User: What is the target here, and which part of it does the binder face?

Model: It is a cupin from Mycoplasmatota, and the sequence may be only one domain of the protein. Cupins are known for their compact beta-barrel fold.

Target sequence: MKFYEIYDYQGIGYQKLFHHQNWRVAILNYIDELDMDKLAYVEAHSLTDEVFVLLEGECHLFFVEVKDGIPGEVACLPMKKNVIYKIPMGIYHTHTLSKDAHLLIIEEENTSYENSPRVYMTEELRQKLIKSLEDSKQ

The site combines two loop stretches, Ile31 to Glu33 and Asp37 to Ala40, with the strand residues Tyr41, Arg118 and Tyr120. Tyr113, Met121 and Thr122 lie in loops nearby, and Glu123 and Arg126 in a helix. It therefore offers acidic groups, basic groups and a greasy patch close together.

User: The binder is a nanobody, and this is the sequence I'm starting from.

Starting binder: DVQLVESGGGLVQPGGSLRLSCAASESFFSRRVMAWYRQGPGEQRELVAVIDPVDITDYADSVKGRFTISRDNAKNMVYLLMSNLRPEDTAVYYCNRIGGSPWGQGTQVTVSS

In silico complex, binder last:
């Protein structure tokens, strides 16, 4: 008889821990692919909202308006620790992390690359993200 | 020190095929989103094909169904198999990680009858 299950993840990057029916729980830790100068794309999820909770460290969320595959306005949101952030379905986003970042993520179990369209980074988009990050610190 | 060496270009007739190769010296190559770009005469460099660390691929609409990107992480190689080539595919082809710098010399592909 097993009364409970315990999950933790101290490795790099994203790791699904478990799912129940339609929802899954994952941890996202630092990975250098999410450094500002290495961001490769922004993505949206067609079938799920996403819940983010910053447990440790720092995380900046970036949101990008996309129309017909073309990025437009950009916003940056510095996360506060232990606050629940829900990113609605269809909203293109990415994030940058401090080395000690530790995030909880909840979303639909069926979330995959096939239902998560990507817009790939250009220097124009990256400069918009950098500016939005600088503006968020004022 | 990031070095990128593209090869495999050449002159082909419309409908022909070529396989481009890219040798990358980048640290952590296996964790990068790699891509092929091309630049035609008087044009800006455009993204053609993408492959991420878990082999998810994506393509520009103009080449979808005709081009196939692949990678060999053990050899730090990225490939672009081009089939059913058209005159508008004529360009210098470059590989890089998305957002990367500097660029290699590229490899010229010329499609002409």
């Amino acid at each position: 008889m097993k009364f409970y299950e315990i999950y933790d993840y101290q490795g790099i990057g994203y790791q699904k821990l478990f799912h129940h029916q339609n929802w899954r729980v994952a941890i996202l830790n630092y990975i250098d692919e999410l450094d500002m100068d290495k961001l490769a794309y922004v993505e949206a999820h067609s079938l799920t909202d996403e819940v983010f909770v910053l447990l440790e460290g720092e995380c900046h969320l970036f949101f990008v308006e996309v129309k017909d595959g073309i990025p437009g306005e950009v916003a940056c949101l510095p996360m506060k620790k232990n606050v629940i952030y829900k990113i609605p379905m269809g909203i293109y986003h990415t994030h940058t992390l401090s080395k000690d970042a530790h995030l909880l993520i909840i979303e639909e179990e069926n979330t995959s690359y096939e239902n998560s369209p990507r817009v790939y980074m250009t220097e124009e988009l990256r400069q918009k993200l950098i500016k939005s990050l600088e503006d968020s610190k004022q | 020190d990031v070095q990128l060496v593209e090869s495999g270009g050449g002159l082909v007739q419309p409908g022909g095929s070529l396989r481009l190769s890219c040798a990358a010296s980048e640290s952590f190559f296996s964790r990068r989103v790699m891509a092929w770009y091309r630049q035609g005469p008087g044009e800006q460099r455009e993204l053609v094909a993408v492959i991420d660390p878990v082999d998810i691929t994506d393509y520009a609409d103009s080449v979808k169904g005709r081009f196939t990107i692949s990678r060999d992480n053990a050899k730090n190689m990225v490939y672009l198999l081009m089939s059913n080539l058209r005159p508008e595919d004529t360009a210098v082809y470059y590989c890089n990680r998305i957002g990367g710098s500097p660029w290699g010399q590229g490899t010229q592909v010329t499609v002409s009858s």

How does it sit on the target, and how far can I trust the picture?

Model: Residue numbers simply count along each chain, not by an antibody scheme. In CDR1, the binder's Arg31 and Arg32 form salt bridges with target Asp32, Arg32 also lies against Lys38, and Val33 packs on Ala40. In CDR2, Asp52 pairs with Arg118, Val50 and Asp58 meet Tyr120, and Ile56 covers Tyr113. In CDR3, Arg97 hydrogen-bonds to the backbone of Asp37, while Ile98 rests on Ala40 and Met121. As for trust, the structures and the verdicts on binding are both computed, and no experiment stands behind either.

User: Round 1 makes two substitutions in the binder: aspartate 52 to glutamate and glycine 99 to aspartate. What happens?

Model: The pair is expected to bind about as well as the starting design, which remains the current lead. Glu52 keeps the salt bridge with target Arg118 and adds a hydrogen bond to Tyr120, but binder Asp58 loses its own bond to that tyrosine. Asp99 gains a salt bridge with Arg126 and a hydrogen bond to the backbone of Glu123, where Gly99 had made only slight contact. The contacts don't explain why these additions bring no predicted benefit.

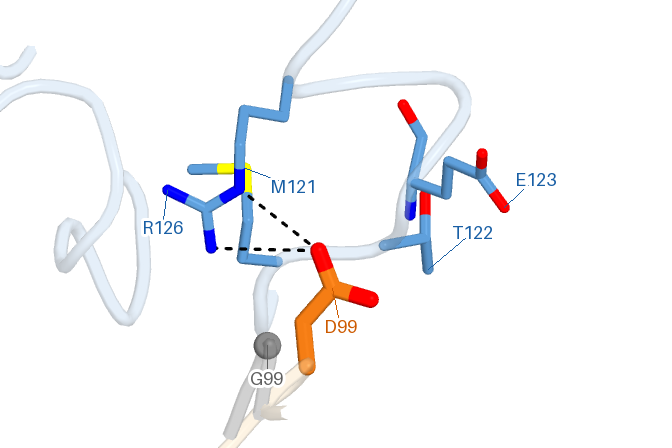
Glycine 99 to aspartate in the binder, with the old side chain gray, the new one orange and target residues Met121, Thr122, Glu123 and Arg126 blue. In every panel, a dashed line is a polar contact in that particular model; the discussion ignores those that don't recur across predictions.

User: Round 2 goes back to that lead and changes arginine 31 to glutamine and isoleucine 98 to leucine. Stronger or weaker?

Model: Much weaker, according to the prediction, so the lead is unchanged. Arg31 had a salt bridge with target Asp32, and Ile98 packed on Ala40 and Met121. The variant has no reliably modelled placement, so its new contacts can't be read. Glutamine carries no charge to pair with Asp32, which may contribute, but the two substitutions can't be separated here.

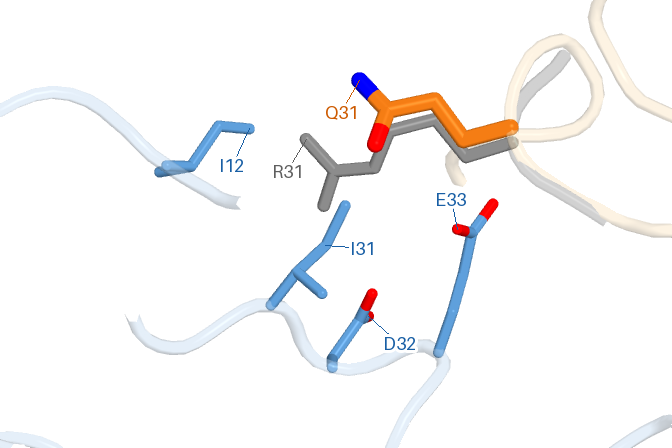
Arginine 31 to glutamine, laid onto the earlier design's pose, near target residues Ile12, Ile31, Asp32 and Glu33.

User: In round 3, arginine 32 becomes phenylalanine and isoleucine 98 becomes valine. How does that do?

Model: This double variant is expected to be a far weaker binder, and it is set aside. Arg32 had paired with target Asp32 and lain along Lys38, while Ile98 sat on Ala40 and Met121. The model can't place the variant with confidence. Phenylalanine can't replace arginine's charge beside an acidic residue, a likely problem, though valine 98 changed at the same time.

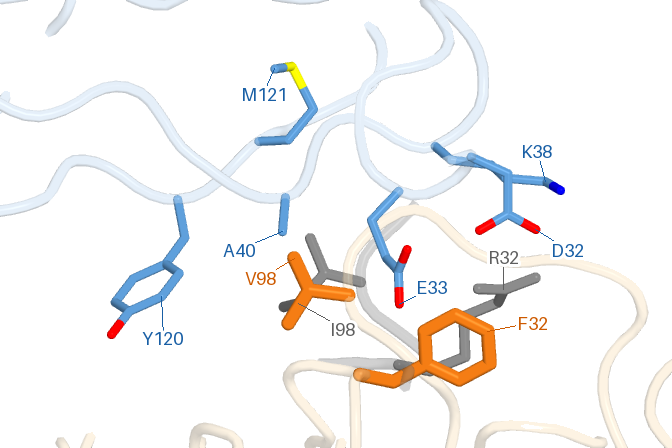
Isoleucine 98 to valine and arginine 32 to phenylalanine, with target residues Asp32, Glu33, Lys38, Ala40, Tyr120 and Met121.

User: Round 4 turns to CDR2, with aspartate 52 to asparagine and proline 53 to histidine. What is the verdict?

Model: A much weaker binder is predicted, and the current lead stands. Asp52 had a salt bridge with target Arg118, whereas Pro53 made no lasting contact. No dependable pose emerges for the variant. Asparagine is close to aspartate in size but neutral, so losing the charge opposite Arg118 is a plausible cause; histidine 53 may also play a part.

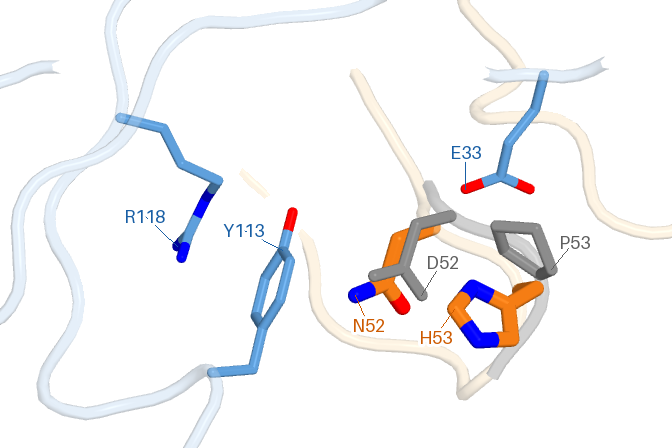
Aspartate 52 to asparagine and proline 53 to histidine, with target residues Glu33, Tyr113 and Arg118.

User: Round 5 is a single substitution, valine 33 to methionine. Both are nonpolar, so does it matter?

Model: It does: the methionine variant is expected to be a weaker binder, and valine stays. Val33 packs on target Ala40. Where Met33 would settle is uncertain in the model, but its longer side chain may not fit the space that valine fills.

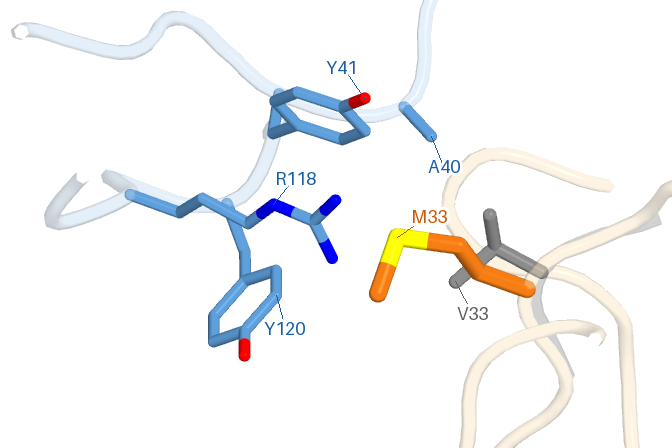
Valine 33 to methionine, with target residues Ala40, Tyr41, Arg118 and Tyr120.

User: Round 6 combines arginine 32 to phenylalanine with valine 33 to alanine. Where does that leave the design?

Model: Well behind the current lead, with much weaker binding predicted. The substitutions touch both the Arg32 salt bridge with target Asp32 and the Val33 contact with Ala40. The interface can't be modelled reliably afterwards. Lost charge at 32 and lost nonpolar bulk at 33 could each hurt, and this round doesn't tell them apart.

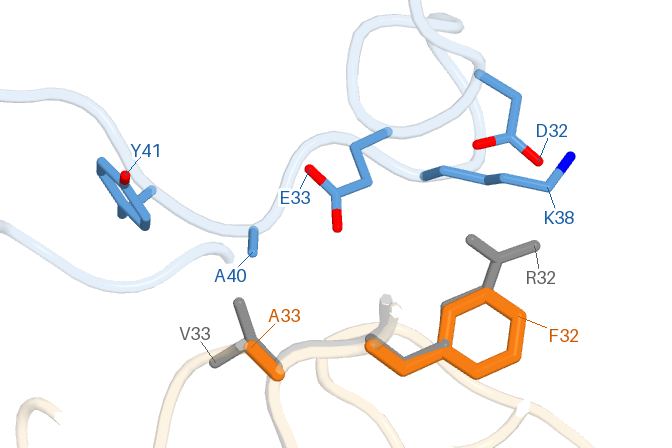
Arginine 32 to phenylalanine and valine 33 to alanine, laid onto the earlier design's pose, near target residues Asp32, Glu33, Lys38, Ala40 and Tyr41.

User: Round 7 moves to CDR3 and changes arginine 97 to asparagine, nothing else. Can asparagine do the job?

Model: Apparently not: the variant is expected to bind far more weakly and isn't carried forward. The side chain of Arg97 hydrogen-bonds to the backbone of target Asp37. Asparagine can also form hydrogen bonds, but it is much shorter and may not reach. The variant's own pose is too uncertain to check.

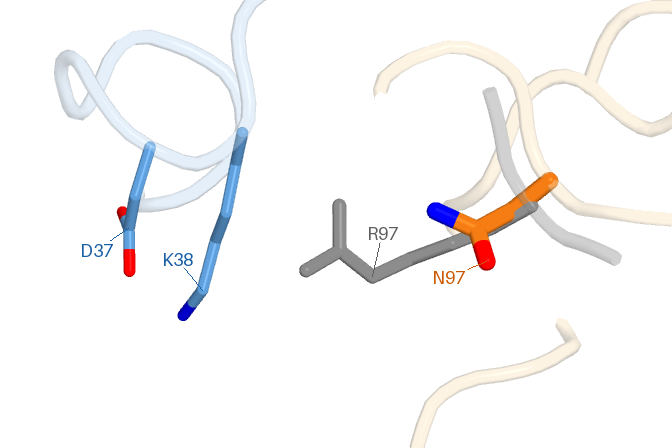
Arginine 97 to asparagine, with target residues Asp37 and Lys38.

User: Round 8 changes phenylalanine 28 to asparagine, in CDR1. What does that do?

Model: It is expected to give a stronger binder, and it becomes the current lead. Phe28 had no stable contact with the target, while Asn28 hydrogen-bonds to Asp32. A polar side chain probably suits this acidic spot better than an aromatic ring. Binder Arg31 also comes to rest on Ile31, although Arg97 now lies near the like-charged Arg126.

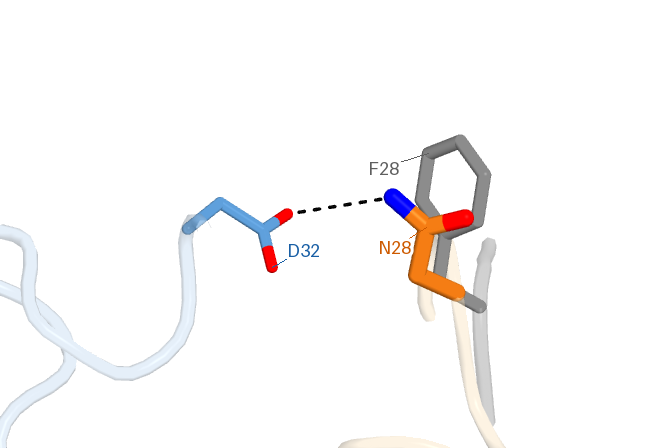
Phenylalanine 28 to asparagine, with target residue Asp32.

User: Starting from the Asn28 design, round 9 changes valine 33 to threonine. The two are similar in size, so is it tolerated?

Model: No, a much weaker binder is predicted, and Val33 remains. In the current lead it packs on target Ala40 and Tyr41. Since threonine nearly matches valine in size, its polar hydroxyl is the likelier difficulty in this nonpolar contact. The variant's contacts are not predicted clearly enough to confirm that.

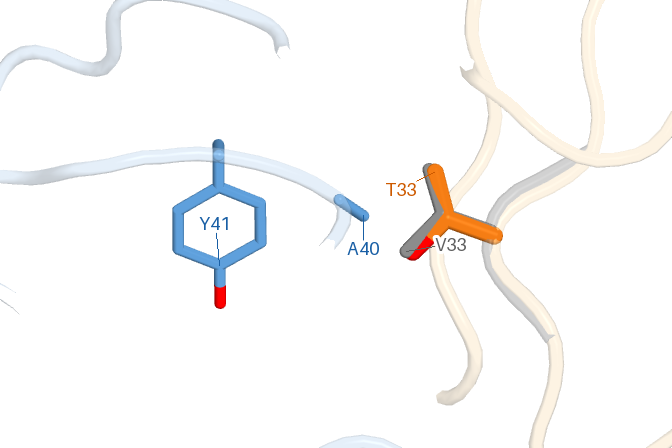
Valine 33 to threonine, laid onto the earlier design's pose, near target residues Ala40 and Tyr41.

User: Round 10 pairs asparagine 28 to serine with isoleucine 56 to glycine. How does it compare?

Model: It falls far short of the lead in predicted binding, so both residues are kept. Asn28 had its hydrogen bond to target Asp32, and Ile56 packed on Tyr113. Glycine has no side chain to cover that tyrosine, which may account for some of the loss. Serine's share is unknown, and the modelled pose is not dependable.

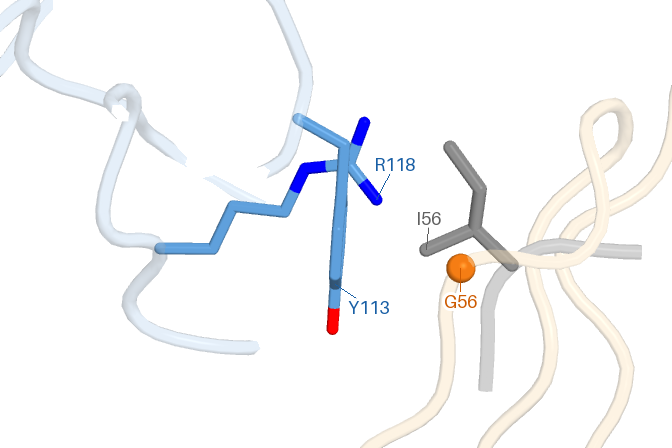
Isoleucine 56 to glycine, with target residues Tyr113 and Arg118.

User: Round 11 tries arginine 32 to tyrosine together with glycine 99 to isoleucine. What is expected?

Model: Much weaker binding, leaving the current lead in place. Arg32 pairs with target Asp32 while lying against Lys38, a like charge it seems to tolerate. Gly99 only grazes Arg126. Tyrosine lacks the positive charge for Asp32, a probable handicap, but bulky isoleucine 99 could matter as well. No trustworthy pose is available to decide.

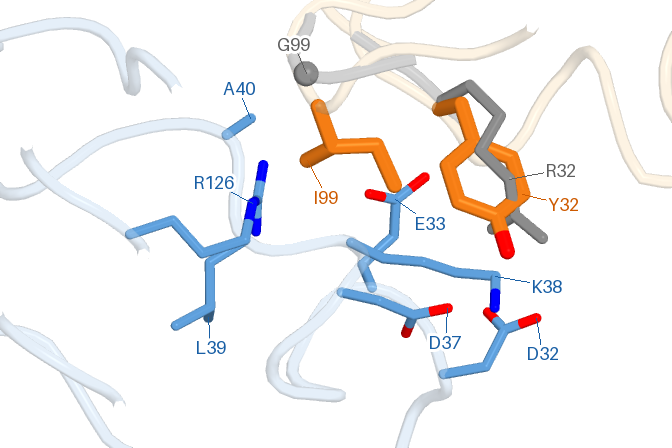
Arginine 32 to tyrosine and glycine 99 to isoleucine, laid onto the earlier design's pose, near target residues Asp32, Glu33, Asp37, Lys38, Leu39, Ala40 and Arg126.

User: In round 12, valine 33 becomes serine. Does the smaller side chain help?

Model: It is expected to hurt badly, giving a much weaker binder, and valine is retained. Val33 supplies nonpolar contact with target Ala40 and Tyr41. Serine is both smaller and more polar, so it probably fills that contact poorly. Its actual position is left unresolved by the model.

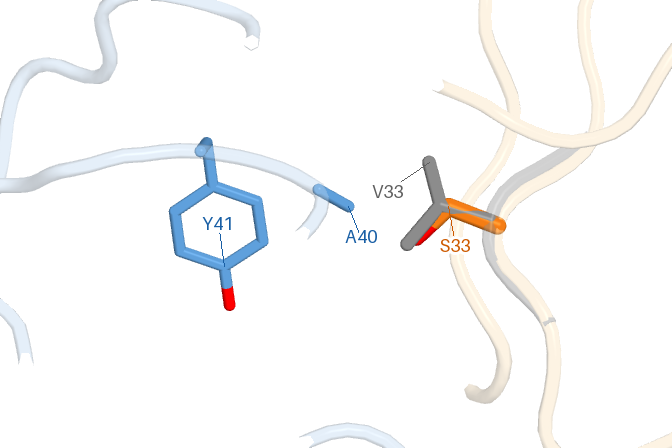
Valine 33 to serine, laid onto the earlier design's pose, near target residues Ala40 and Tyr41.

User: Round 13 puts a large aromatic in CDR3: isoleucine 98 to tyrosine. Better or worse?

Model: Far worse in predicted binding, so Ile98 stays in the lead. It sits against target Ala40 and Met121. Tyrosine is considerably larger and may be too big for the room available, though the model gives no firm placement for it.

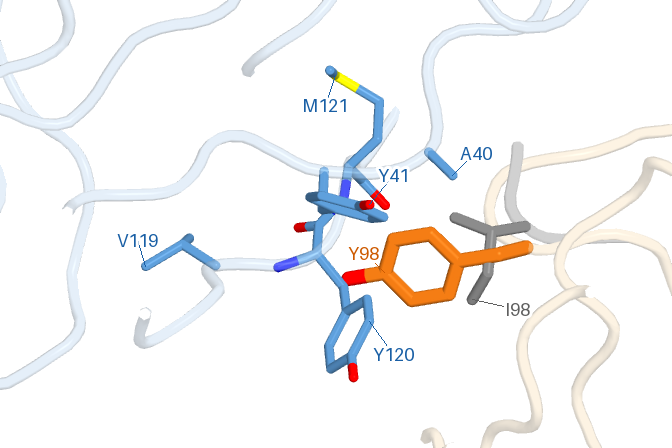
Isoleucine 98 to tyrosine, laid onto the earlier design's pose, near target residues Ala40, Tyr41, Val119, Tyr120 and Met121.

User: Round 14 changes only arginine 32, this time to histidine. What follows?

Model: The histidine variant is expected to be a weaker binder and is dropped. Here the changed contacts are visible: His32 makes no lasting contact, so the salt bridge with target Asp32 and the packing on Lys38 are gone. Arg31 gains a salt bridge with Glu33, but Arg97 loses its hydrogen bond to the backbone of Asp37. Histidine is shorter and usually mostly uncharged at neutral pH, so it is likely a poor stand-in for arginine.

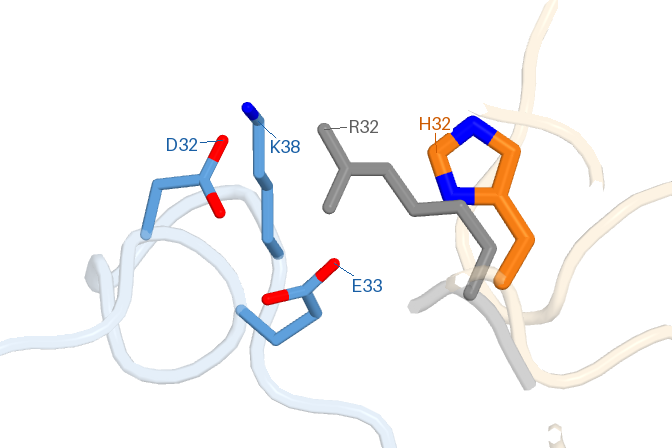
Arginine 32 to histidine, with target residues Asp32, Glu33 and Lys38.

User: Round 15 tests isoleucine 98 to valine by itself, in the Asn28 design. What does it show?

Model: A stronger binder is expected, and Val98 joins Asn28 in the current lead. It keeps the packing on target Ala40 and Met121 and adds Tyr120, while the backbone of Gly99 gains a hydrogen bond to Arg126. The slightly smaller nonpolar side chain may simply fit better. This also makes phenylalanine 32 the likelier culprit in round 3, although the background there was different.

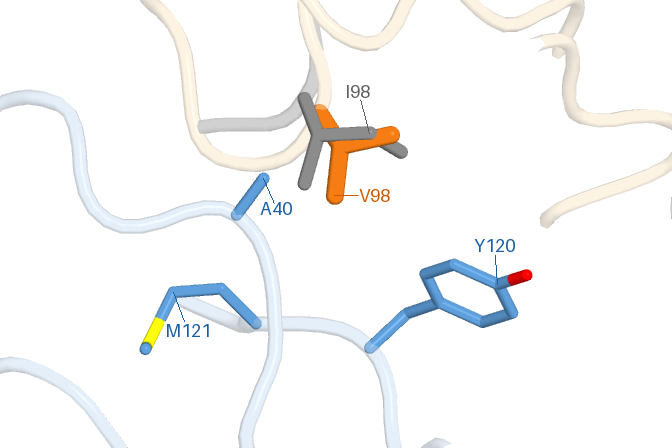
Isoleucine 98 to valine, with target residues Ala40, Tyr120 and Met121.

User: Round 16 changes isoleucine 56 to phenylalanine. Does a bigger surface pay off?

Model: Predicted binding is essentially level, so the lead keeps Ile56. Phe56 still packs on target Tyr113 and also reaches Arg118. Both side chains are large and nonpolar, which may be why either one serves; the extra contact brings no clear predicted gain.

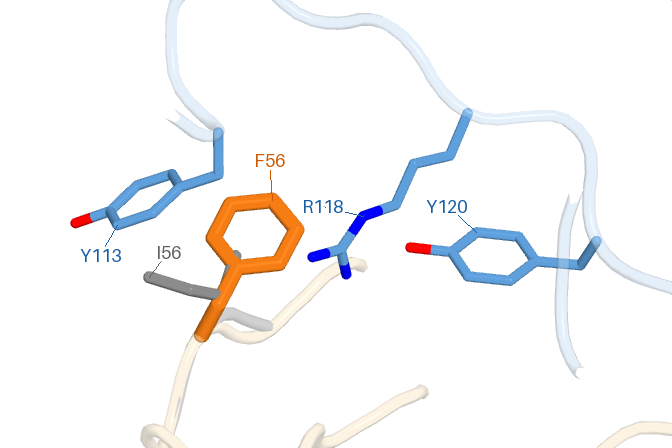
Isoleucine 56 to phenylalanine, with target residues Tyr113, Arg118 and Tyr120.

User: Round 17 combines valine 54 to glutamate with glycine 99 to alanine. What is the result?

Model: The pair is expected to be a stronger binder and becomes the current lead. Ala99 packs on target Met121 and Thr122 while its backbone keeps the hydrogen bond to Arg126. Position 54 has no stable target contact before or after. Arg31 switches its salt bridge from Asp32 to Glu33. Alanine's small nonpolar side chain plausibly helps, but glutamate 54 can't be ruled out as a contributor.

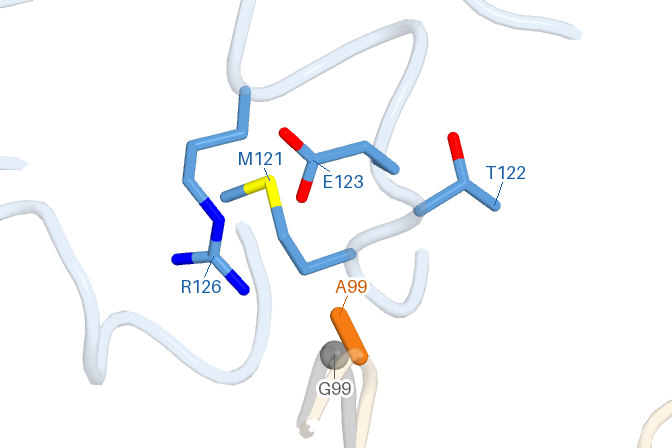
Glycine 99 to alanine, with target residues Met121, Thr122, Glu123 and Arg126.

User: So which design finishes on top, and what does it carry?

Model: The round 17 design is the overall best, and is expected to be a far stronger binder than the starting one. It carries asparagine 28, glutamate 54, valine 98 and alanine 99.

Final binder: DVQLVESGGGLVQPGGSLRLSCAASESNFSRRVMAWYRQGPGEQRELVAVIDPEDITDYADSVKGRFTISRDNAKNMVYLLMSNLRPEDTAVYYCNRVAGSPWGQGTQVTVSS

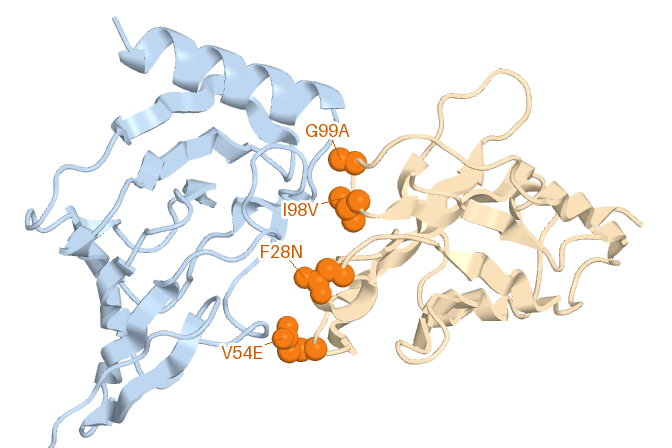
The whole final complex, with the target pale blue, the binder pale orange and the side chains that differ from the start shown as orange spheres.

User: What does this target want from a binder, then?

Model: The predictions favor positive charge facing the acidic loop. Arginine at 32 is the best supported case, since histidine alone weakens predicted binding and phenylalanine and tyrosine fail in combinations. Arginine 31 probably helps too, though its only replacement was tested alongside another change. Asparagine at 28 adds a useful polar contact with target Asp32.

At 33, beside Ala40, they favor valine: methionine, threonine and serine each do worse alone, and alanine does worse in a pair. At 98, a compact nonpolar side chain is preferred, with valine ahead of isoleucine and tyrosine best avoided. Leucine there remains unsettled.

Arginine 97 appears important for reaching the backbone of Asp37, and asparagine is a poor substitute. At 52, an acidic residue opposite Arg118 looks right: glutamate was tolerated in a pair, while asparagine was in a pair that failed. At 56, isoleucine and phenylalanine serve equally against Tyr113, and glycine is a doubtful choice.

At 99, small alanine looks promising beside Met121 and Thr122, with its credit shared with glutamate 54; isoleucine there is suspect but unproven. Above all, the predictions advise against giving up charge near Asp32 or placing polar or oversized side chains against Ala40.